# Nanobody design against an Erwinia RelE/ParE family toxin

The target is a RelE/ParE family toxin from a type II toxin-antitoxin system of Erwinia. The site combines a helical surface, bearing both hydrophobic and charged side chains, with a strand near the N-terminus.

Target sequence: MTQGKRIKLTPKARDDLKDIFSYGVSHYGEVAADADIDRIFTALDMLKHHEIGQRRAEVGENMFSLVAAEHLLFFRPEYEDILVVRVLHHSRDVKRQQHWF

The starting binder is a 126-residue nanobody: QVQLQESGGGLVQAGGSLRLSCAASGNTFSINAMGWYRQAPGKERELVASIIGYSIKDYADSVKGRFTISRDNAKNTVYLQMNSLKPEDTAVYYCAAISLFRFASLELEPEDYQYWGQGTQVTVSS

Predicted structure:
């Protein structure tokens, strides 16, 4: 069940997290930025234990999304891993940015 | 850079309790995960407990139900409350930390941590 899957982040997803944190520190302060990151990591932890998320065929085969506060996690389930590809603000129009994935 | 300083170790009788503290100083604002590791003589360093952010906690099977990791929101400090101590808990306890910028996976291994404290001795007598 969930014991066999690891949560891995692509380089783009890691850069997304850095950008989210840096933006948050600059605009809302360190405490609020930390809270946003904590909510995102909580959603990532849920993916280890639950088959949740919405299929997103418009951005790729076997692509799914999950809401994490003000952001969406985009991920692909794999044999032993769940690969998080992007973490994007929910207001972004991904149809116009297919090359993001 | 970040410096980590452990405190709270000592000698205690079996069945007793200790509370370890680890204070982080320096450029700490991006530290996202902290953990406690221990090493007994002749053994490898092993996970005791870890915390990502403020709420995602993990424990070694050998300490579940007896040890609690927590983090003070107003301070750059992580704690390890150790109850029902046993002689096999005798070890040097190390604090460790990693920044958000170094995460590639939620499953952290000792080699993933960037910063380590000097360690504090915990000795549990029979």
């Amino acid at each position: 069940m969930t014991q066999g899957k690891r949560i891995k982040l692509t380089p783009k997803a890691r850069d997304d997290l850095k950008d989210i944190f840096s933006y948050g520190v600059s605009h809302y302060g360190e405490v609020a930025a930390d809270a946003d990151i904590d909510r995102i990591f909580t959603a990532l932890d849920m993916l280890k234990h639950h088959e949740i998320g919405q299929r997103r065929a418009e951005v790729g085969e076997n692509m799914f999304s999950l809401v994490a506060a003000e952001h969406l996690l985009f991920f692909r389930p794999e044999y032993e891993d769940i690969l998080v590809v992007r973490v994007l603000h929910h207001s972004r129009d991904v149809k116009r940015q297919q090359h993001w994935f | 850079q970040v410096q980590l300083q452990e405190s709270g170790g000592g000698l205690v009788q079996a069945g007793g309790s200790l509370r370890l503290s680890c204070a982080a100083s320096g450029n700490t604002f991006s530290i996202n995960a902290m953990g406690w590791y221990r090493q007994a003589p002749g053994k490898e360093r092993e996970l005791v407990a870890s915390i990502i952010g403020y709420s995602i906690k993990d424990y070694a099977d050998s300490v579940k139900g007896r040890f609690t990791i927590s983090r003070d929101n107003a301070k750059n400090t992580v704690y390890l409350q150790m109850n029902s101590l046993k002689p096999e808990d005798t070890a040097v306890y190390y604090c460790a930390a990693i920044s958000l910028f170094r995460f590639a996976s939620l499953e952290l291994e000792p080699e993933d941590y960037q910063y380590w404290g000097q360690g504090t001795q915990v000795t549990v007598s029979s």

All structures and binding effects here are computational predictions, not experimental measurements. Numbering is sequential along each chain and follows no antibody scheme. Each round makes replacements in the reference, the best binder so far.

## Round 1: G53H + F103D

Binder G53 in CDR2 grazes target D38, and F103 in CDR3 rests against target F41. The pair is predicted to weaken binding greatly. No reliable pose emerges. Putting a carboxylate beside the F41 ring is a plausible cost, though the histidine may contribute.

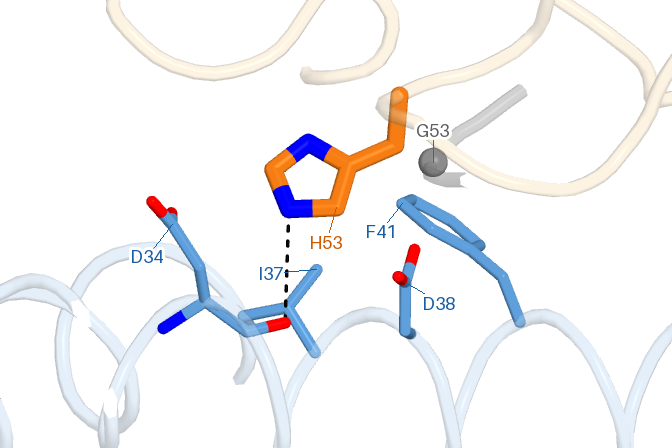
G53H near target D34, I37, D38 and F41, with the old side chain gray, the new one orange and target residues blue. Here and below, any dashes link polar atoms that lie close in one sampled model; a bond that most other predictions lack is treated as absent in the text.

## Round 2: Y54L + S105D

Y54 in CDR2 lightly touches target D34 and D38, while S105 in CDR3 hydrogen-bonds to the target's I7 backbone. This variant is predicted to bind far worse. L54 has no stable contact. D105 gains a salt bridge with target R6, but the I7 backbone loses its bonds from binder positions 105 and 107. The charge pair may be a poor substitute for that anchoring.

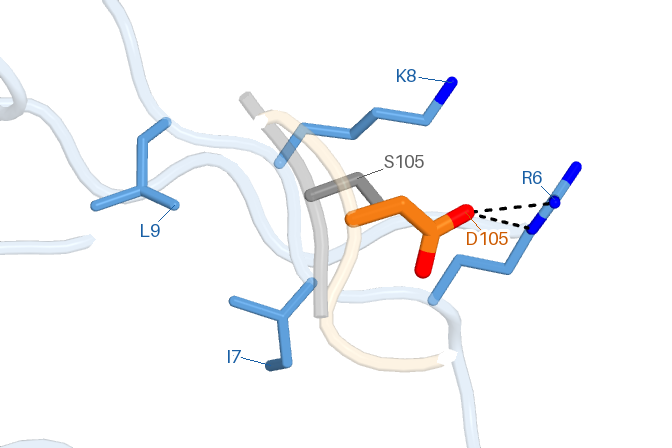
S105D beside target R6, I7, K8 and L9.

## Round 3: F101G + R102A

In CDR3, F101 lies against target K18 and F21, and R102 has no lasting contact. Together the replacements are predicted to strengthen binding, and both enter the reference. G101 only brushes target R14 and K18, A102 stays unengaged, and binder A104 loses its packing against R14. Contacts do not explain the gain. Glycine may relax the loop, or removing arginine may ease its approach to a basic patch.

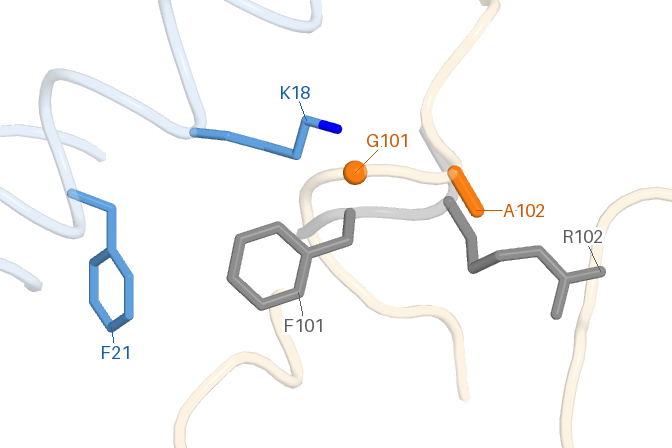
F101G + R102A with target K18 and F21.

## Round 4: S55T + L100F

S55 in CDR2 skims target D38 and T42, and L100 in CDR3 nestles among target L17, F21, I37 and F41. The result is far inferior by the score. F100 keeps these partners except L17, T55 makes no steady contact, and binder Y54 loses its backbone bond to D38. A new salt bridge from binder K75 to D38 does not compensate. The rigid ring may fit this hydrophobic patch less well than leucine.

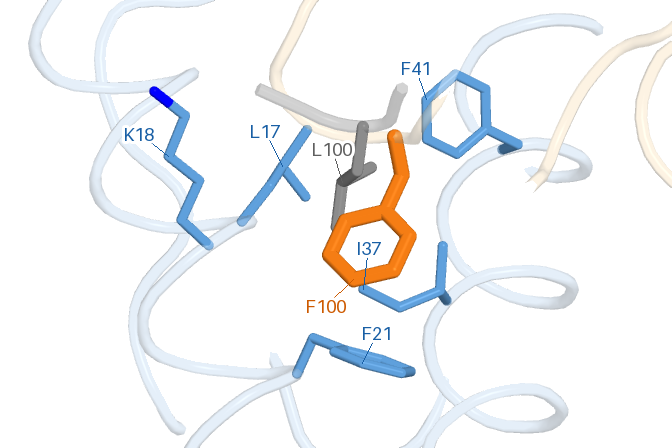
L100F among target L17, K18, F21, I37 and F41.

## Round 5: I56L + A104R

I56 in CDR2 contacts target F41 and D45, and A104 pairs backbone to backbone with target L9. Predicted binding is about unchanged, so the reference stays. L56 additionally reaches T42. R104 keeps the backbone bond but brings positive charge near target R14. Small gains and repulsion may cancel.

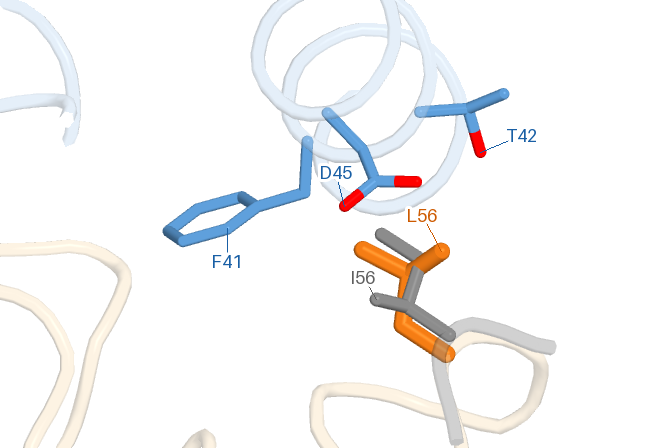
I56L beside target F41, T42 and D45.

## Round 6: N32L + I56K

N32 in CDR1 makes marginal contact with target I37 and F41, while I56 sits against F41 and D45. These replacements are predicted to diminish binding sharply. L32 meets F41, and K56 forms a salt bridge with D45 but gives up the F41 packing. Binder L106 also loses target L44. Nonpolar cover at position 56 may be worth more than an exposed charge pair.

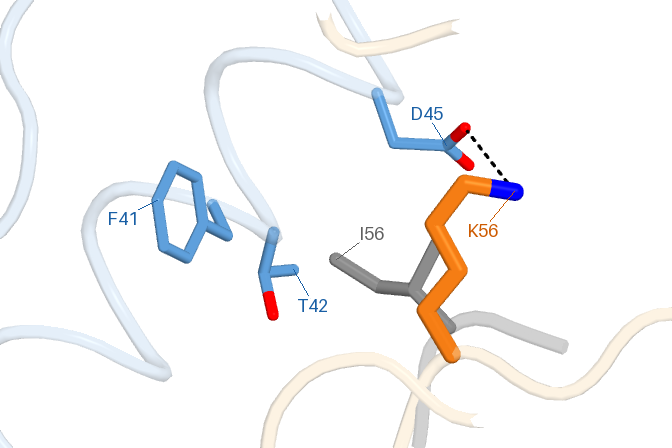
I56K with target F41, T42 and D45.

## Round 7: S30V + G101L

S30 in CDR1 just reaches target F21, and G101 brushes target R14 and K18. The variant is predicted to bind worse. V30 remains peripheral, while L101 lies against K18 and bonds to R14 through its backbone. Binder L106 loses contact with target D45, although other contacts appear. Position 101 may benefit more from glycine's flexibility than from extra packing.

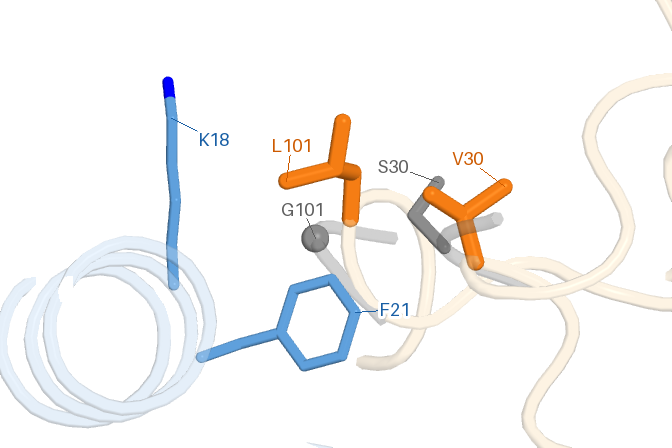
G101L + S30V near target K18 and F21.

## Round 8: A104F + E107V

A104 pairs with the target's L9 backbone. E107, also in CDR3, lies against target R6, hydrogen-bonds to the I7 backbone and forms a salt bridge with K48. A large loss of binding is predicted. The complex has no dependable pose. Valine cannot keep the salt bridge, a likely cost, and the added ring may also disturb the loop.

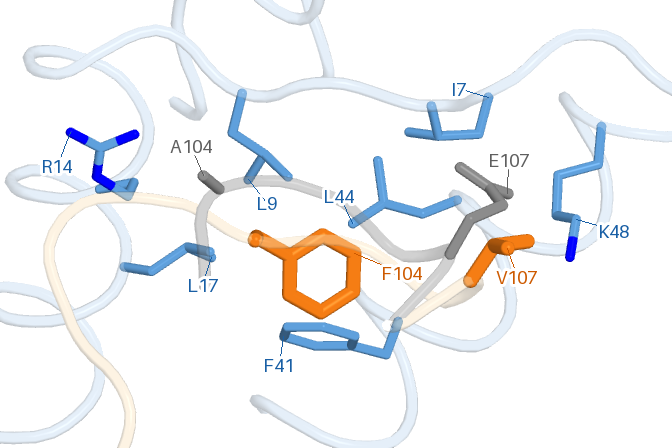
A104F + E107V laid onto the earlier design's pose, with target I7, L9, R14 and K48.

## Round 9: L100D + L106F

L100 occupies the patch around target F21 and I37. L106 in CDR3 pairs with the target's I7 backbone and contacts I7, F41, L44 and D45. By the score, this combination is far inferior. Its placement is uncertain. Burying aspartate among hydrophobic side chains is the likeliest problem, though the effect of F106 cannot be separated.

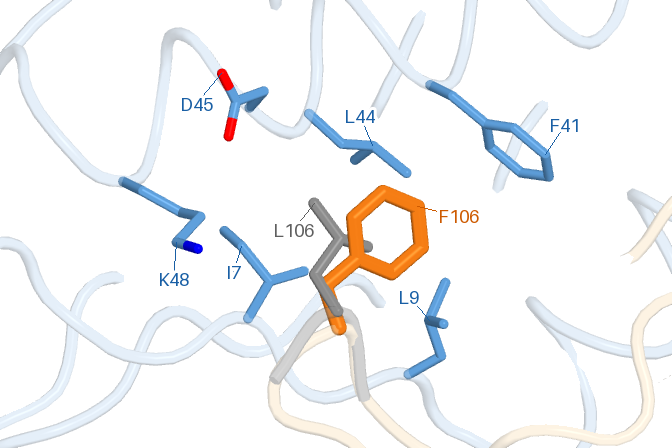
L106F among target I7, L9, F41, L44, D45 and K48.

## Round 10: S55T + L100W

S55 lightly touches target D38 and T42, and L100 contacts target L17, F21, I37 and F41. The pair is predicted to weaken binding severely. Yet T55 hydrogen-bonds to D38, and W100 keeps the leucine's partners while adding K18. The contacts do not account for the loss. An aromatic at 100 may cause strain, but this round and round 4 share S55T, which could also be responsible.

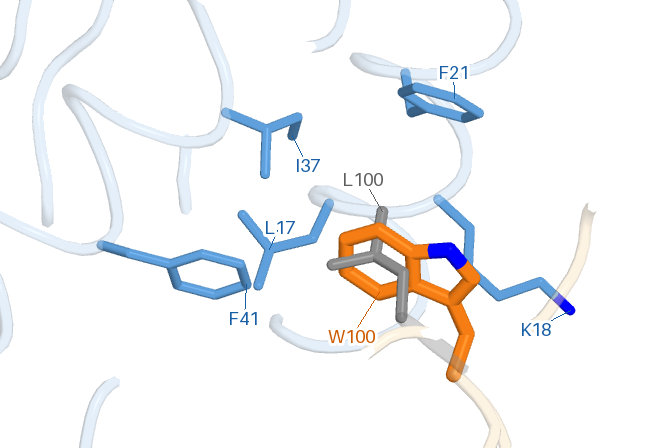
L100W among target L17, K18, F21, I37 and F41.

## Round 11: G53K + I56V

G53 grazes target D38, and I56 rests on target F41 and D45. This combination is predicted to boost binding and becomes the reference. K53 forms a salt bridge with target D34 and lies along I37 and D38, while V56 keeps the isoleucine's partners. Binder Y54 gains a hydrogen bond and packing with D34, and N32 settles against F41. Lysine plausibly suits this acidic helix face, although neither replacement is tested alone.

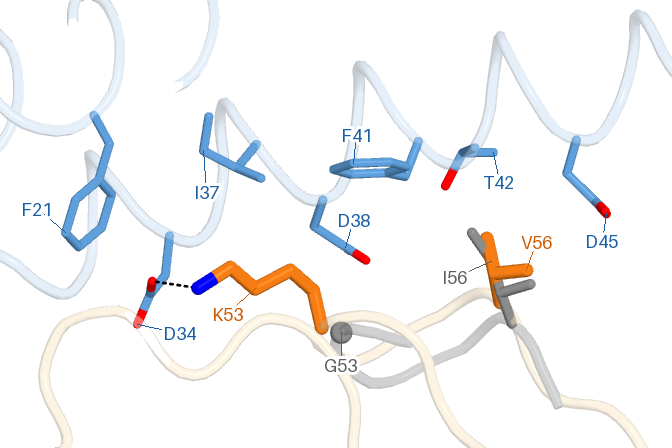
I56V + G53K with target D34, I37, D38, F41 and D45.

## Round 12: Y54F + L106P

Y54 lies against target D34 and D38 and hydrogen-bonds to both, while L106 pairs with the target's I7 backbone. The variant is predicted to bind much worse. No trustworthy pose results. Proline lacks the backbone NH used in strand pairing, and phenylalanine lacks tyrosine's hydroxyl, so both contact regions may suffer.

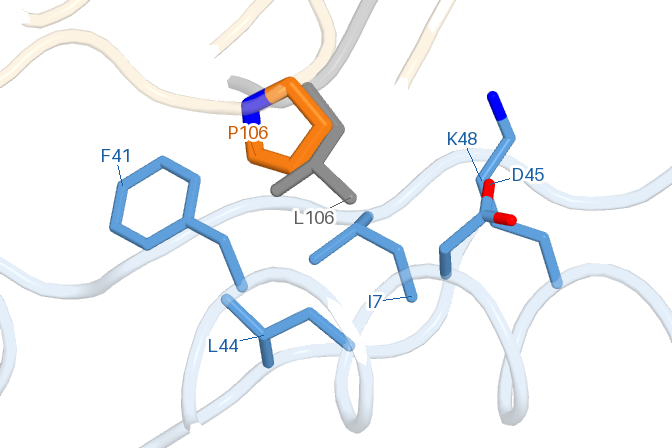
L106P near target I7, F41, L44, D45 and K48.

## Round 13: A104T + L106Y

A104 bonds to the target's L9 backbone and touches R14, while L106 pairs with I7 and contacts F41, L44 and D45. The score is essentially level, and neither replacement is kept. Both backbone pairings survive. Y106 loses L44 but hydrogen-bonds to the F41 backbone. These positions seem to tolerate some larger side chains while the strand pairing holds.

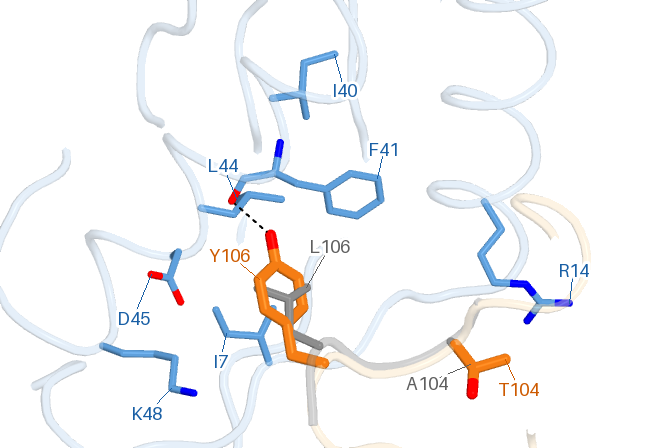
L106Y + A104T with target I7, R14, F41, L44 and D45.

## Round 14: F29Y + N32D

In CDR1, F29 leans on target E30 and N32 on target F41. The replacements are predicted to diminish binding. Y29 adds a hydrogen bond to E30, but D32 largely withdraws from F41, and binder A104 loses target R14. Negative charge near a hydrophobic patch on an acidic helix may outweigh the new bond.

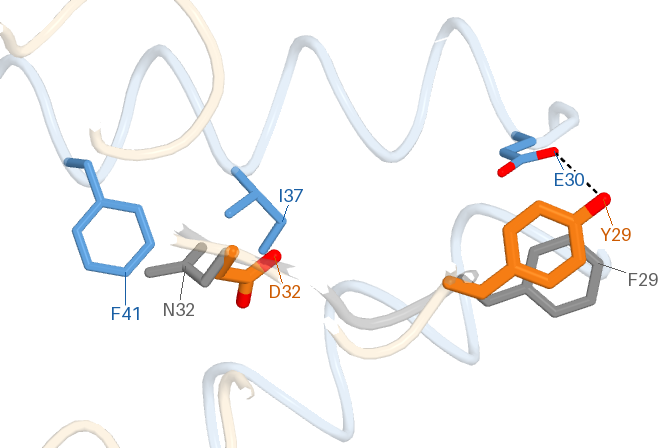
F29Y + N32D near target E30, I37 and F41.

## Round 15: N32Q + G101R

N32 contacts target F41, and the G101 backbone bonds to target R14. Much weaker binding is predicted. Q32 and R101 keep both interactions, so contacts offer no explanation. Arginine near target R14 and K18 may be repelled, and losing glycine may stiffen the loop.

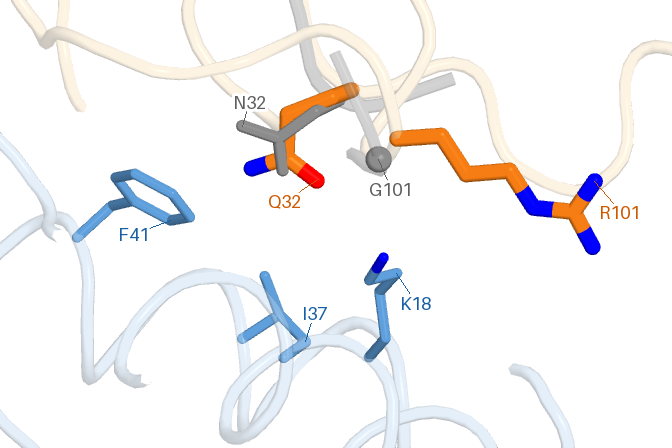
N32Q + G101R with target K18, I37 and F41.

## Round 16: N32G + K53S

N32 touches target F41, while K53 forms a salt bridge with target D34 and lies along I37 and D38. The variant is predicted to bind about equally well, leaving the reference in place. G32 makes no steady contact, and S53 hydrogen-bonds to D38. Binder K75 takes up a salt bridge with D34, perhaps compensating for the missing lysine.

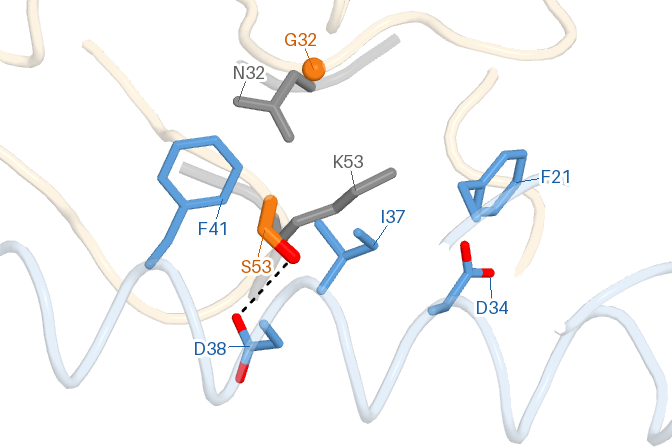
K53S + N32G near target D34, I37, D38 and F41.

## Round 17: L100A + L106Y

L100 contacts target L17, K18, F21 and F41, and L106 pairs with target I7 while touching F41, L44 and D45. Binding is predicted to weaken drastically. The pose becomes unreliable. Because L106Y is tolerated alongside A104T in round 13, suspicion falls on alanine leaving the hydrophobic patch unfilled.

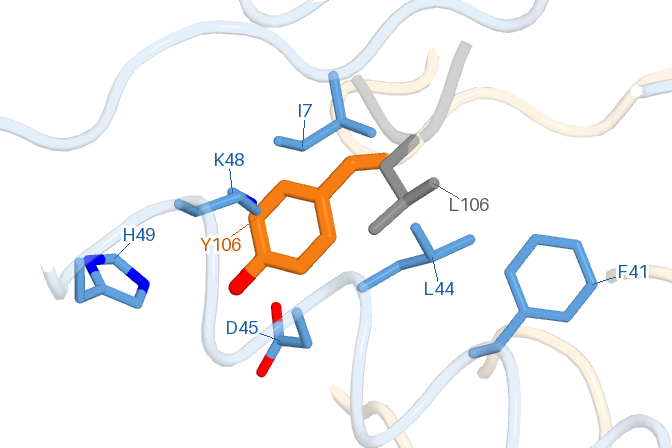
L106Y laid onto the earlier design's pose, with target I7, F41, L44 and D45.

## Round 18: N32G + F103I

Both N32 and F103 rest against target F41. The variant is superior by the score, and both replacements are kept. I103 retains the F41 contact, G32 has no stable partner, and binder L100 loses target L17. No added contact explains the gain. Smaller residues may fit more easily around F41, but neither replacement can be credited alone.

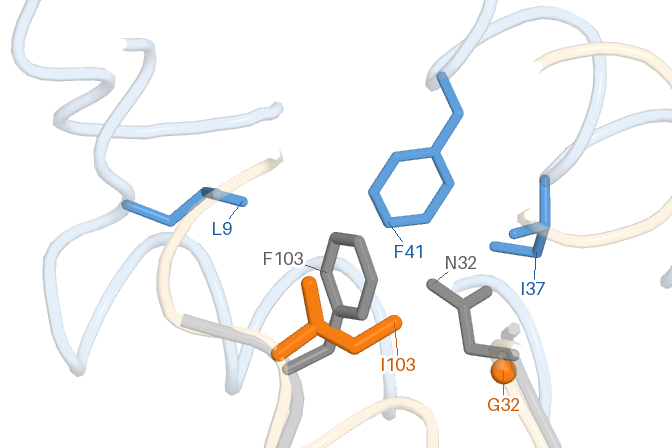
F103I + N32G with target L9, I37 and F41.

## The final design

The best design carries N32G + G53K + I56V + F101G + R102A + F103I, from rounds 3, 11 and 18. It is predicted to bind far better than the start, with a confidently modelled interface.

Final sequence: QVQLQESGGGLVQAGGSLRLSCAASGNTFSIGAMGWYRQAPGKERELVASIIKYSVKDYADSVKGRFTISRDNAKNTVYLQMNSLKPEDTAVYYCAAISLGAIASLELEPEDYQYWGQGTQVTVSS

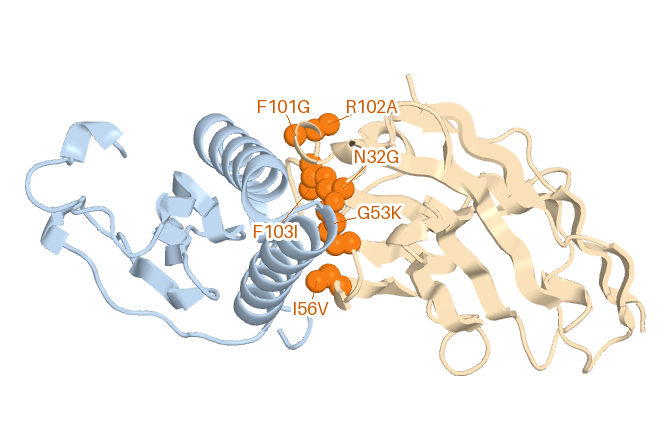
The final complex, with the target pale blue, the binder pale orange and side chains that differ from the start as orange spheres.

## What the target wants

The predictions favor a CDR3 that pairs with the target's strand through backbone bonds from binder A104 to L9 and from L106 to I7. Binder S105 and E107 also bond to the I7 backbone, and E107 supplies an acid for target K48.

On the helices, they favor hydrophobic cover of target F41 by binder I52, V56, I103 and L106. Leucine is preferred at binder position 100, where it also meets target F21 and I37, and every variant replacing it is predicted to bind far worse. Target D34 and D38 suit polar partners, here binder K53, Y54 and S55, although serine can serve at 53. Binder F29 rests on target E30 at the edge, and the favored design has small residues at 32, 101 and 102.

The predictions argue against acids at binder positions 32, 100, 103 and 105, lysine at 56, bulk at 101, proline at 106 and loss of the glutamate at 107. These inferences all come from paired replacements. Overall, an intact strand pairing and a comfortable hydrophobic fit appear to matter more than added contacts.